# Designing a minibinder against 5-hydroxyisourate hydrolase

A lone arginine, with two histidines nearby, marks one end of the binding site on the target, 5-hydroxyisourate hydrolase. Beyond it lie strands bearing leucines, bordered by loops and the target's C-terminal tail.

Target sequence: MPPITCHVLDTASGAPAASVPVTLSLLSPSVAALSSSPEPTQVATASTNADGRITAWSSDFKIENGQVYKLRFETWEYFKGNTFFPYVEVTFVVNMEKDGRDHYHVPVLLAPWSYSTYRGS

Starting binder, a helical protein of 67 residues: QKKYFSEEESFEKFREVIEYIAKGKNVDEDFLKKFSKKQLNALLLLAEDDDAEDLAKLIKKVMKERQ

Folding the sequences together gives this model.
Amino acid sequence: MPPITCHVLDTASGAPAASVPVTLSLLSPSVAALSSSPEPTQVATASTNADGRITAWSSDFKIENGQVYKLRFETWEYFKGNTFFPYVEVTFVVNMEKDGRDHYHVPVLLAPWSYSTYRGS
Amino acid sequence: QKKYFSEEESFEKFREVIEYIAKGKNVDEDFLKKFSKKQLNALLLLAEDDDAEDLAKLIKKVMKERQ
């Protein structure tokens, strides 16, 4: 199982959001270094499966304690332009030692004009 | 008269459910009854994804009672 997984739920249809393209990027080795970090480095890409999940990425990668990542969900493409969101981005930190985790799950509740996310289990 | 949360209202209310999951708090069954079936389907998928078994059972109960 990859160290970062996603689940996208379409709350307007009440179903998983399938075939949503997603890009994962590394922004910084730490929150403290964000202001001095170079441009984000693309780490991997995927599309959500029929269950609205990302369980595999285009490449293998490892996370390290304190790194800052960004997910970009291509919501304009998913809603065929009938949305407020050209894309949705979720930025988060993997404080593995503080959290006691080596895996992070990012659920997204998605509709054309609103979304919510949180740290999953 | 409106029966269920509109799309606009639902995201504030989804956030309340998410906070209950994250903080380990109970979710009021009467509160869940205000969500439409499509909204409850999304919340059920979320609850199962987070291993929030008590919440998933409660959502299923509310959905079953509407049949």

Structures and outcomes here are computed, not measured, with each variant judged by how a structure predictor scores its interface.

At the start, helix 1 of the binder lays Phe11 and Phe14 against the target's Thr11 and Leu109, and Ile18 against its Tyr118. Helix 3 covers target Leu9 with Leu45 and Leu46. Further along that helix, Asp49 meets the target's Arg53, His7 and His105, while Asp50 reaches the tail. Each variant is built from, and compared with, the best design so far, called the reference.

## 1. Ala42Asn/Asp50Gln

Ala42Asn/Asp50Gln is predicted to weaken binding. In the starting design, binder Ala42 rests on target Thr11, and binder Asp50 hydrogen-bonds to target Tyr118 and Ser121. The variant cannot be placed reliably, so its contacts are unknown. Burying a polar amide at 42 or removing the charge at 50 could be responsible. The starting design remains the reference.

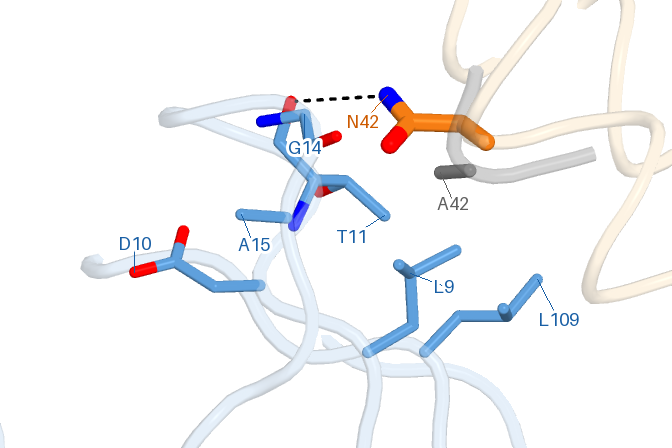
Ala42Asn, with the old side chain gray, the new one orange, and target residues including Leu9, Thr11 and Leu109 blue. These views use one predicted model apiece and draw its polar contacts as dashes; the discussion ignores those that don't recur across predictions.

## 2. Lys38Glu/Asp50Ser

With Lys38Glu/Asp50Ser, predicted binding is reduced. Binder Lys38 lies against target Ser13 and Gly14 in the reference, and glutamate reverses its charge. Serine at 50 is neutral and may be too short to reach the target's tail. No dependable complex emerges to test either idea, and the pair is dropped.

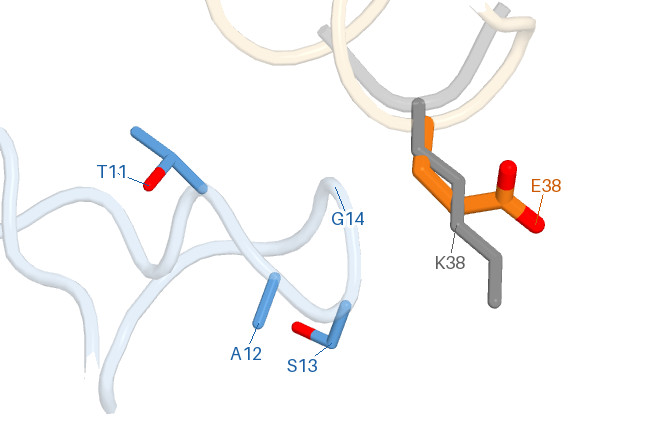
Lys38Glu beside the target's Thr11, Ala12, Ser13 and Gly14.

## 3. Arg15Gln/Asp50Glu

Arg15Gln/Asp50Glu is predicted to strengthen binding. Binder Glu50 keeps the aspartate's charge and its hydrogen bonds to target Tyr118 and Ser121. Gln15 grazes target Ser116, whereas arginine has no lasting contact. Elsewhere, binder Leu45 gains target Ala15, while Phe11 slips off the target's Thr11, Leu109 and Ala111. The longer acid may reach the tail more comfortably, but the two effects cannot be separated. This variant becomes the reference.

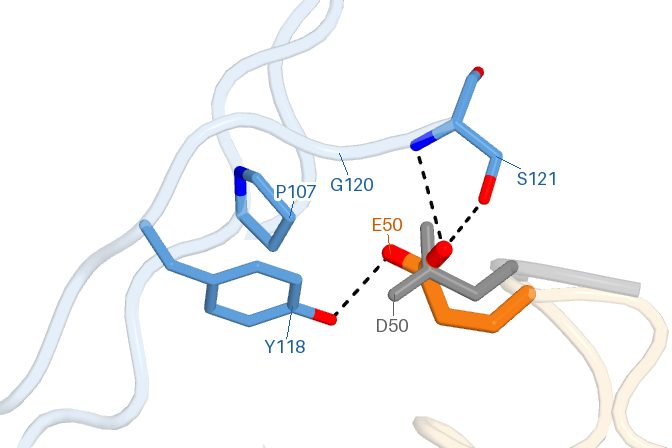
Asp50Glu with the target's Pro107, Tyr118, Gly120 and Ser121.

## 4. Glu7Asn/Phe14Gln/Asp49Thr

Glu7Asn/Phe14Gln/Asp49Thr is far less likely to bind, by the model, and is discarded. In the reference, binder Glu7 contacts target Ala111 and Trp113, and Phe14 covers target Thr11 and Leu109. Binder Asp49 hydrogen-bonds to the target's His7 and His105 and forms a salt bridge with its Arg53. The variant's placement is uncertain, but threonine cannot supply that charge, and glutamine is probably a poor stand-in for a nonpolar ring.

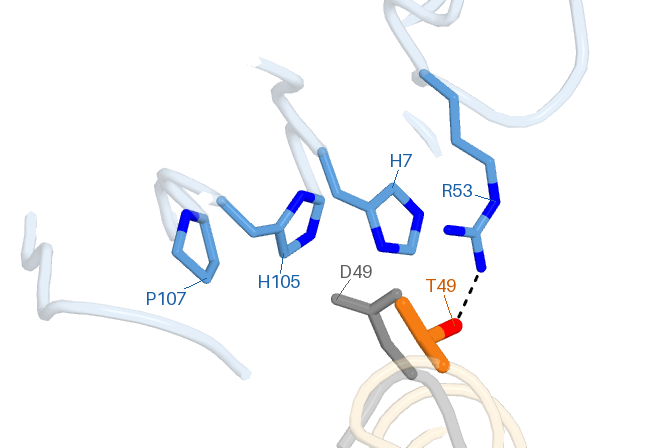
Asp49Thr among the target's His7, Arg53, His105 and Pro107.

## 5. Phe11Glu/Ile18Val/Leu45Met

By the score, Phe11Glu/Ile18Val/Leu45Met is inferior to the reference. Binder Glu11 hydrogen-bonds to target Ser114, which the phenylalanine only brushes, and Gln15 gains a bond to target Ser116. Val18 and Met45 keep their predecessors' partners. However, binder Leu46 leaves target Leu9, and Glu7 leaves target Ala111. The added hydrogen bonds apparently do not repay the lost packing, and nothing is carried forward.

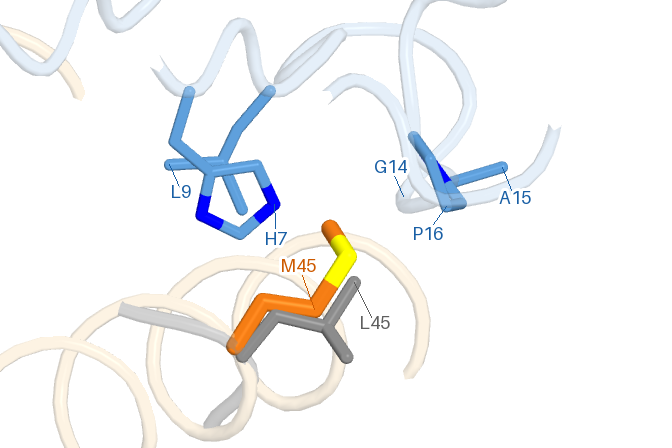
Leu45Met near the target's His7, Leu9, Ala15 and Pro16.

## 6. Gln15Met/Ile18Val/Leu45Met

Gln15Met/Ile18Val/Leu45Met is predicted to diminish binding, so the reference stands. No trustworthy pose is available. Methionine at 15 removes a polar group beside target Ser116, and valine shortens the side chain resting on target Tyr118. Because Ile18Val and Leu45Met also occur together in variant 5, either might contribute to both losses.

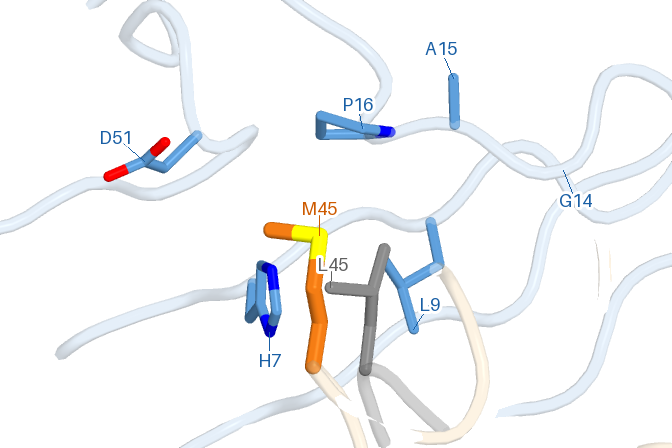
Leu45Met with target residues including Leu9, Ala15, Pro16 and Asp51.

## 7. Phe11Thr/Leu46Gly

Predicted binding is reduced by Phe11Thr/Leu46Gly, and neither substitution is kept. In the reference, binder Phe11 skims the target strand from Ser114 to Ser116, while Leu46 nestles among the target's Leu9, Leu109 and Tyr118. Glycine would empty that nonpolar space and could loosen helix 3, although the model offers no firm structure to confirm this.

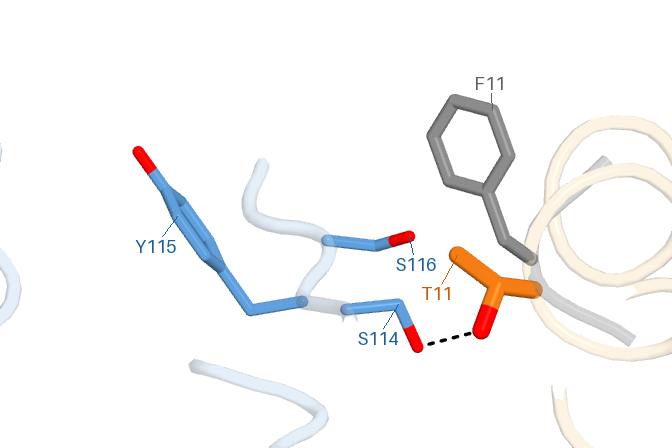
Phe11Thr alongside the target's Ser114, Tyr115 and Ser116.

## 8. Ala42Ile/Leu45Met

Ala42Ile/Leu45Met is predicted to boost binding greatly. Where alanine meets only target Thr11, binder Ile42 also reaches Leu9, Gly14 and Leu109. Met45 retains the target's Leu9, Ala15 and Pro16 and adds His7, and binder Phe11 returns to target Thr11, Leu109 and Ala111. Some packing by the binder's Glu7, Asn41 and Glu50 is lost.

A plausible reading is that isoleucine fills a nonpolar gap that alanine leaves open. Met45 also appears in two inferior variants, which points toward Ile42 without isolating it. Both substitutions enter the reference.

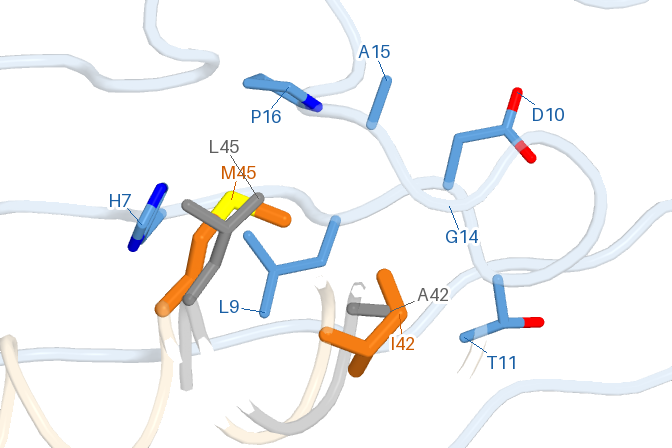
Leu45Met and Ala42Ile with target residues including His7, Leu9, Thr11, Gly14 and Pro16.

## 9. Lys34Arg/Gln39Asn/Met63Leu

Lys34Arg/Gln39Asn/Met63Leu is far inferior by the score and is set aside. None of the original residues holds a steady contact, and of the new ones only Asn39 brushes the target, at Thr11. Binder Lys38 gains a hydrogen bond to the backbone of target Ala12, while Met45 loses target His7. These small shifts do not explain so large a drop.

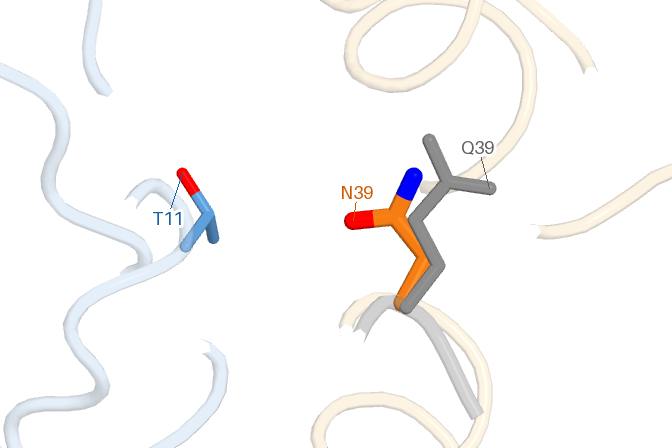
Gln39Asn next to the target's Thr11.

## 10. Phe14Arg/Ile42Glu/Glu50Asn

For Phe14Arg/Ile42Glu/Glu50Asn, predicted binding is sharply reduced. Binder Phe14 and Ile42 both cover target Thr11 and Leu109 in the reference, so their replacements would bring charges onto a largely nonpolar patch, where shedding water is probably costly. Asn50 also removes the acid beside target Ser121. The model settles on no clear arrangement, and the reference is retained.

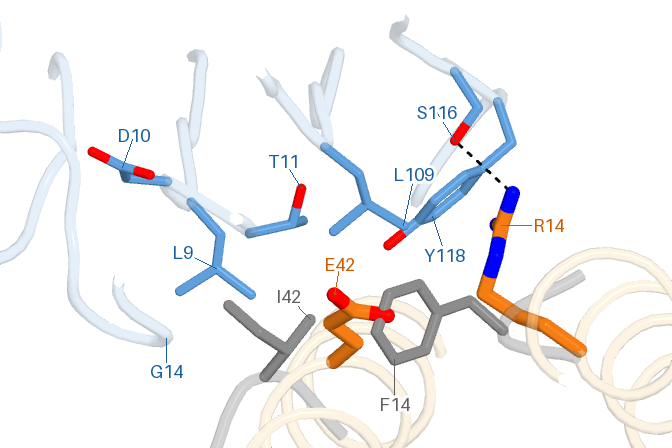
Ile42Glu and Phe14Arg with target residues including Leu9, Thr11, Leu109 and Tyr118.

## 11. Lys3Glu/Lys37Asp/Glu53Tyr

Lys3Glu/Lys37Asp/Glu53Tyr leaves predicted binding essentially unchanged. These binder positions, in a loop, helix 3 and helix 4 respectively, have no persistent target contact before or after, which may be why two charge reversals are tolerated. Binder Asn41 gains a hydrogen bond to the backbone of target Gly14 without evident benefit. The substitutions are not adopted.

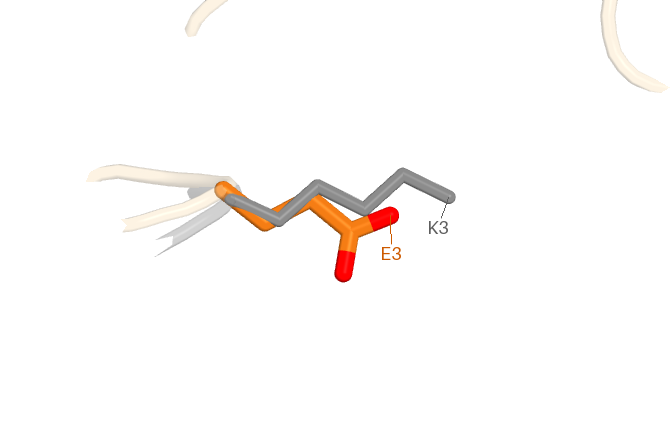
Lys3Glu, with no target residue near enough to draw.

## 12. Ile18Tyr/Lys38Ile/Asp49Trp

Ile18Tyr/Lys38Ile/Asp49Trp is predicted to weaken binding severely and is rejected. Tryptophan puts a bulky neutral ring where binder Asp49 engages the target's histidines and Arg53. Tyrosine at 18 might crowd target Tyr118, and isoleucine replaces the flexible lysine lying on target Ser13 and Gly14. Without a reliable pose, the lost salt bridge is only one likely cause.

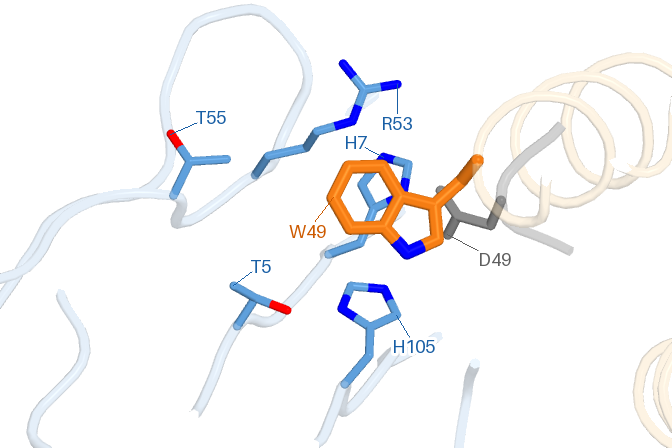
Asp49Trp among target residues including His7, Arg53 and His105.

## 13. Asn41Ser/Ile42Arg/Leu46Pro

By the model, Asn41Ser/Ile42Arg/Leu46Pro is much less likely to bind. Binder Asn41 only grazes target Gly14, but Ile42 and Leu46 both cover the target's Leu9 and Leu109. Arginine would place a charge on these leucines, and proline would probably distort helix 3. The variant finds no convincing position on the target and goes no further.

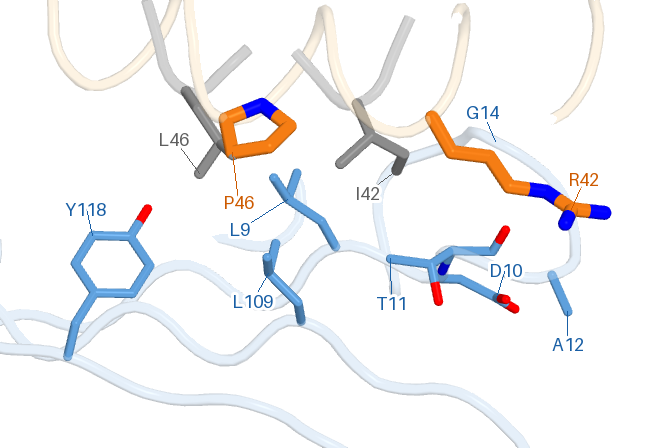
Ile42Arg and Leu46Pro with target residues including Leu9, Thr11, Leu109 and Tyr118.

## 14. Ser6Pro/Glu12Ile

Ser6Pro/Glu12Ile is predicted to diminish binding greatly, leaving the reference in place. Neither position contacts the target steadily in either design. Yet binder Phe11 loses target Ala111, Met45 loses target His7, and Glu50 loses its bond to target Tyr118, while Lys38 and Asn41 gain bonds to the target's backbone. A disturbance at the start of helix 1 is possible, since serine often caps helices, but the contacts give no direct explanation.

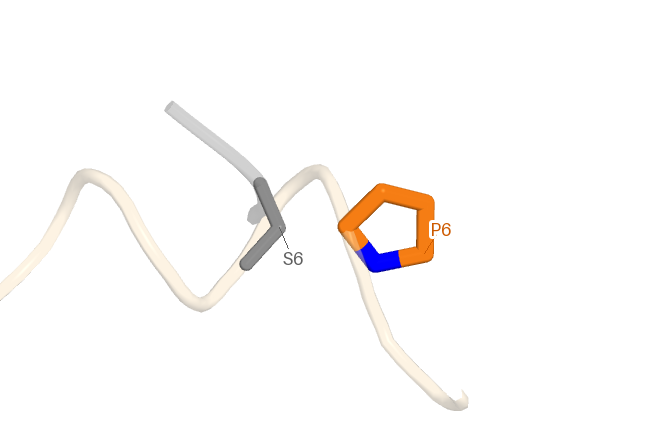
Ser6Pro, with no target residue within drawing range.

## 15. Lys38His/Asp49Leu/Glu50Gln

The score rates Lys38His/Asp49Leu/Glu50Gln far inferior, and it is dropped. Both neighboring binder acids become neutral: leucine cannot reproduce the bonds to target His7, His105 and Arg53, and glutamine keeps the length of Glu50 without its charge. His38 also alters the side chain facing target Ser13. The new contacts are uncertain, but the result fits a preference for acids at 49 and 50.

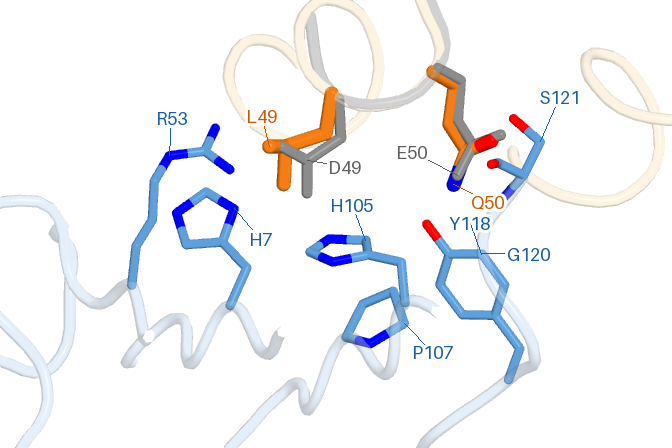
Asp49Leu and Glu50Gln laid onto the reference's pose, with target residues including His7, Arg53, His105, Tyr118 and Ser121.

## 16. Ser10Gly/Tyr20Lys/Lys33Glu

With Ser10Gly/Tyr20Lys/Lys33Glu, predicted binding is improved. These residues, in binder helices 1 and 2, make no sustained target contact before or after, and binder Met45 gives up its packing on target His7. The contacts do not account for the gain, which might arise within the binder's own fold. All three substitutions pass into the reference.

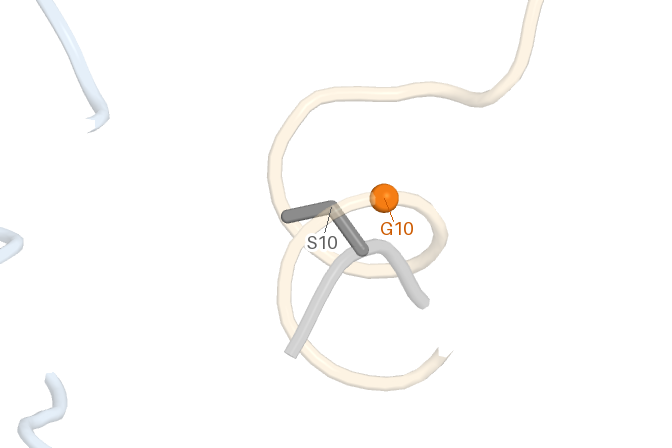
Ser10Gly, with no target residue close enough to appear.

## 17. Phe11Val/Lys38Thr/Glu50Asn

Phe11Val/Lys38Thr/Glu50Asn is predicted to weaken binding substantially and is not kept. Binder Phe11 spreads across the target's Thr11, Leu109, Ala111 and Trp113 through Ser116, whereas valine just reaches Ser114. Thr38 makes only glancing contact where lysine rests on target Ser13 and Gly14. Asn50 hydrogen-bonds to target Tyr118 and Ser121 but lacks the charge and the bond to the Ser121 backbone. Lost aromatic packing is the most visible change, though all three may contribute.

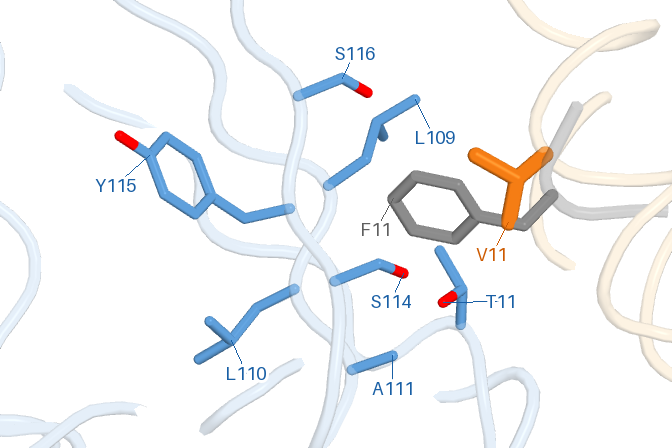
Phe11Val with target residues including Thr11, Leu109, Ala111 and Ser114.

## 18. Asn41Ser/Leu46His/Asp49Ser

Asn41Ser/Leu46His/Asp49Ser is far less likely to bind, according to the model, and the reference holds. Histidine would set a polar ring where binder Leu46 meets target Leu9, Leu109 and Tyr118, and serine at 49 cannot form the salt bridge with target Arg53. Binder Asn41 has little contact to lose. These remain inferences, as the variant has no well-defined pose.

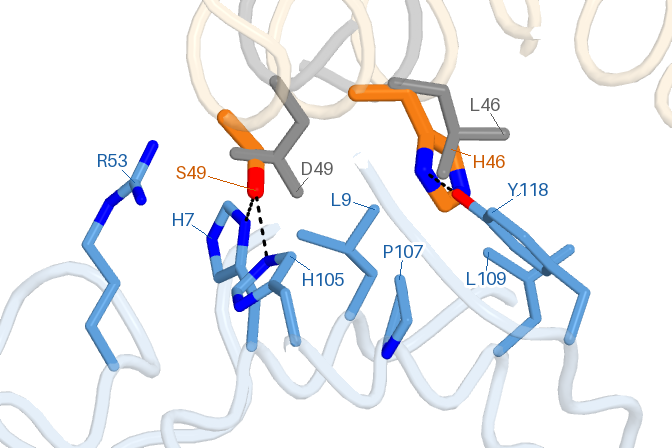
Asp49Ser and Leu46His with target residues including His7, Leu9, Arg53, His105 and Leu109.

## The resulting design

The best design is variant 16, which carries Ser10Gly/Arg15Gln/Tyr20Lys/Lys33Glu/Ala42Ile/Leu45Met/Asp50Glu. Its predicted binding is much improved over the start, and its interface is modelled with confidence.

Final sequence: QKKYFSEEEGFEKFQEVIEKIAKGKNVDEDFLEKFSKKQLNILLMLAEDEDAEDLAKLIKKVMKERQ

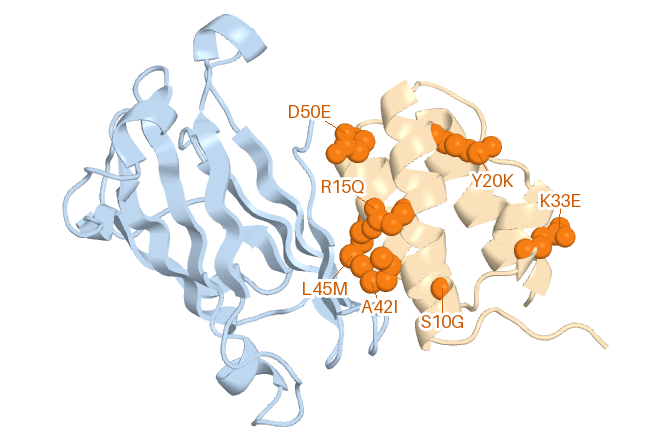
The whole final complex, with the target pale blue, the binder pale orange, and side chains that differ from the start as orange spheres.

## What this target wants from a binder

The predictions favor nonpolar cover over the target's Leu9, Thr11 and Leu109. The binder supplies it with aromatic rings at 11 and 14 and branched aliphatic side chains at 42 and 46, flanked by Met45 on target Pro16 and Ile18 on target Tyr118. The largest predicted gain comes with isoleucine at 42 and methionine at 45 together.

Beside that patch, they favor two binder acids: aspartate at 49 for the target's His7, His105 and Arg53, and glutamate at 50 for its terminal Ser121. At the rim, binder Gln15 hydrogen-bonds to target Ser116, and Lys38 rests on target Ser13 and Gly14.

Every variant combines substitutions, so these preferences are patterns rather than isolated effects, and even changes away from the interface can move predicted binding either way. Within those limits, the predictions argue against neutralizing binder position 49 or 50, shrinking Phe11, placing polar or charged groups at 14, 42 or 46, and putting glycine or proline at 46.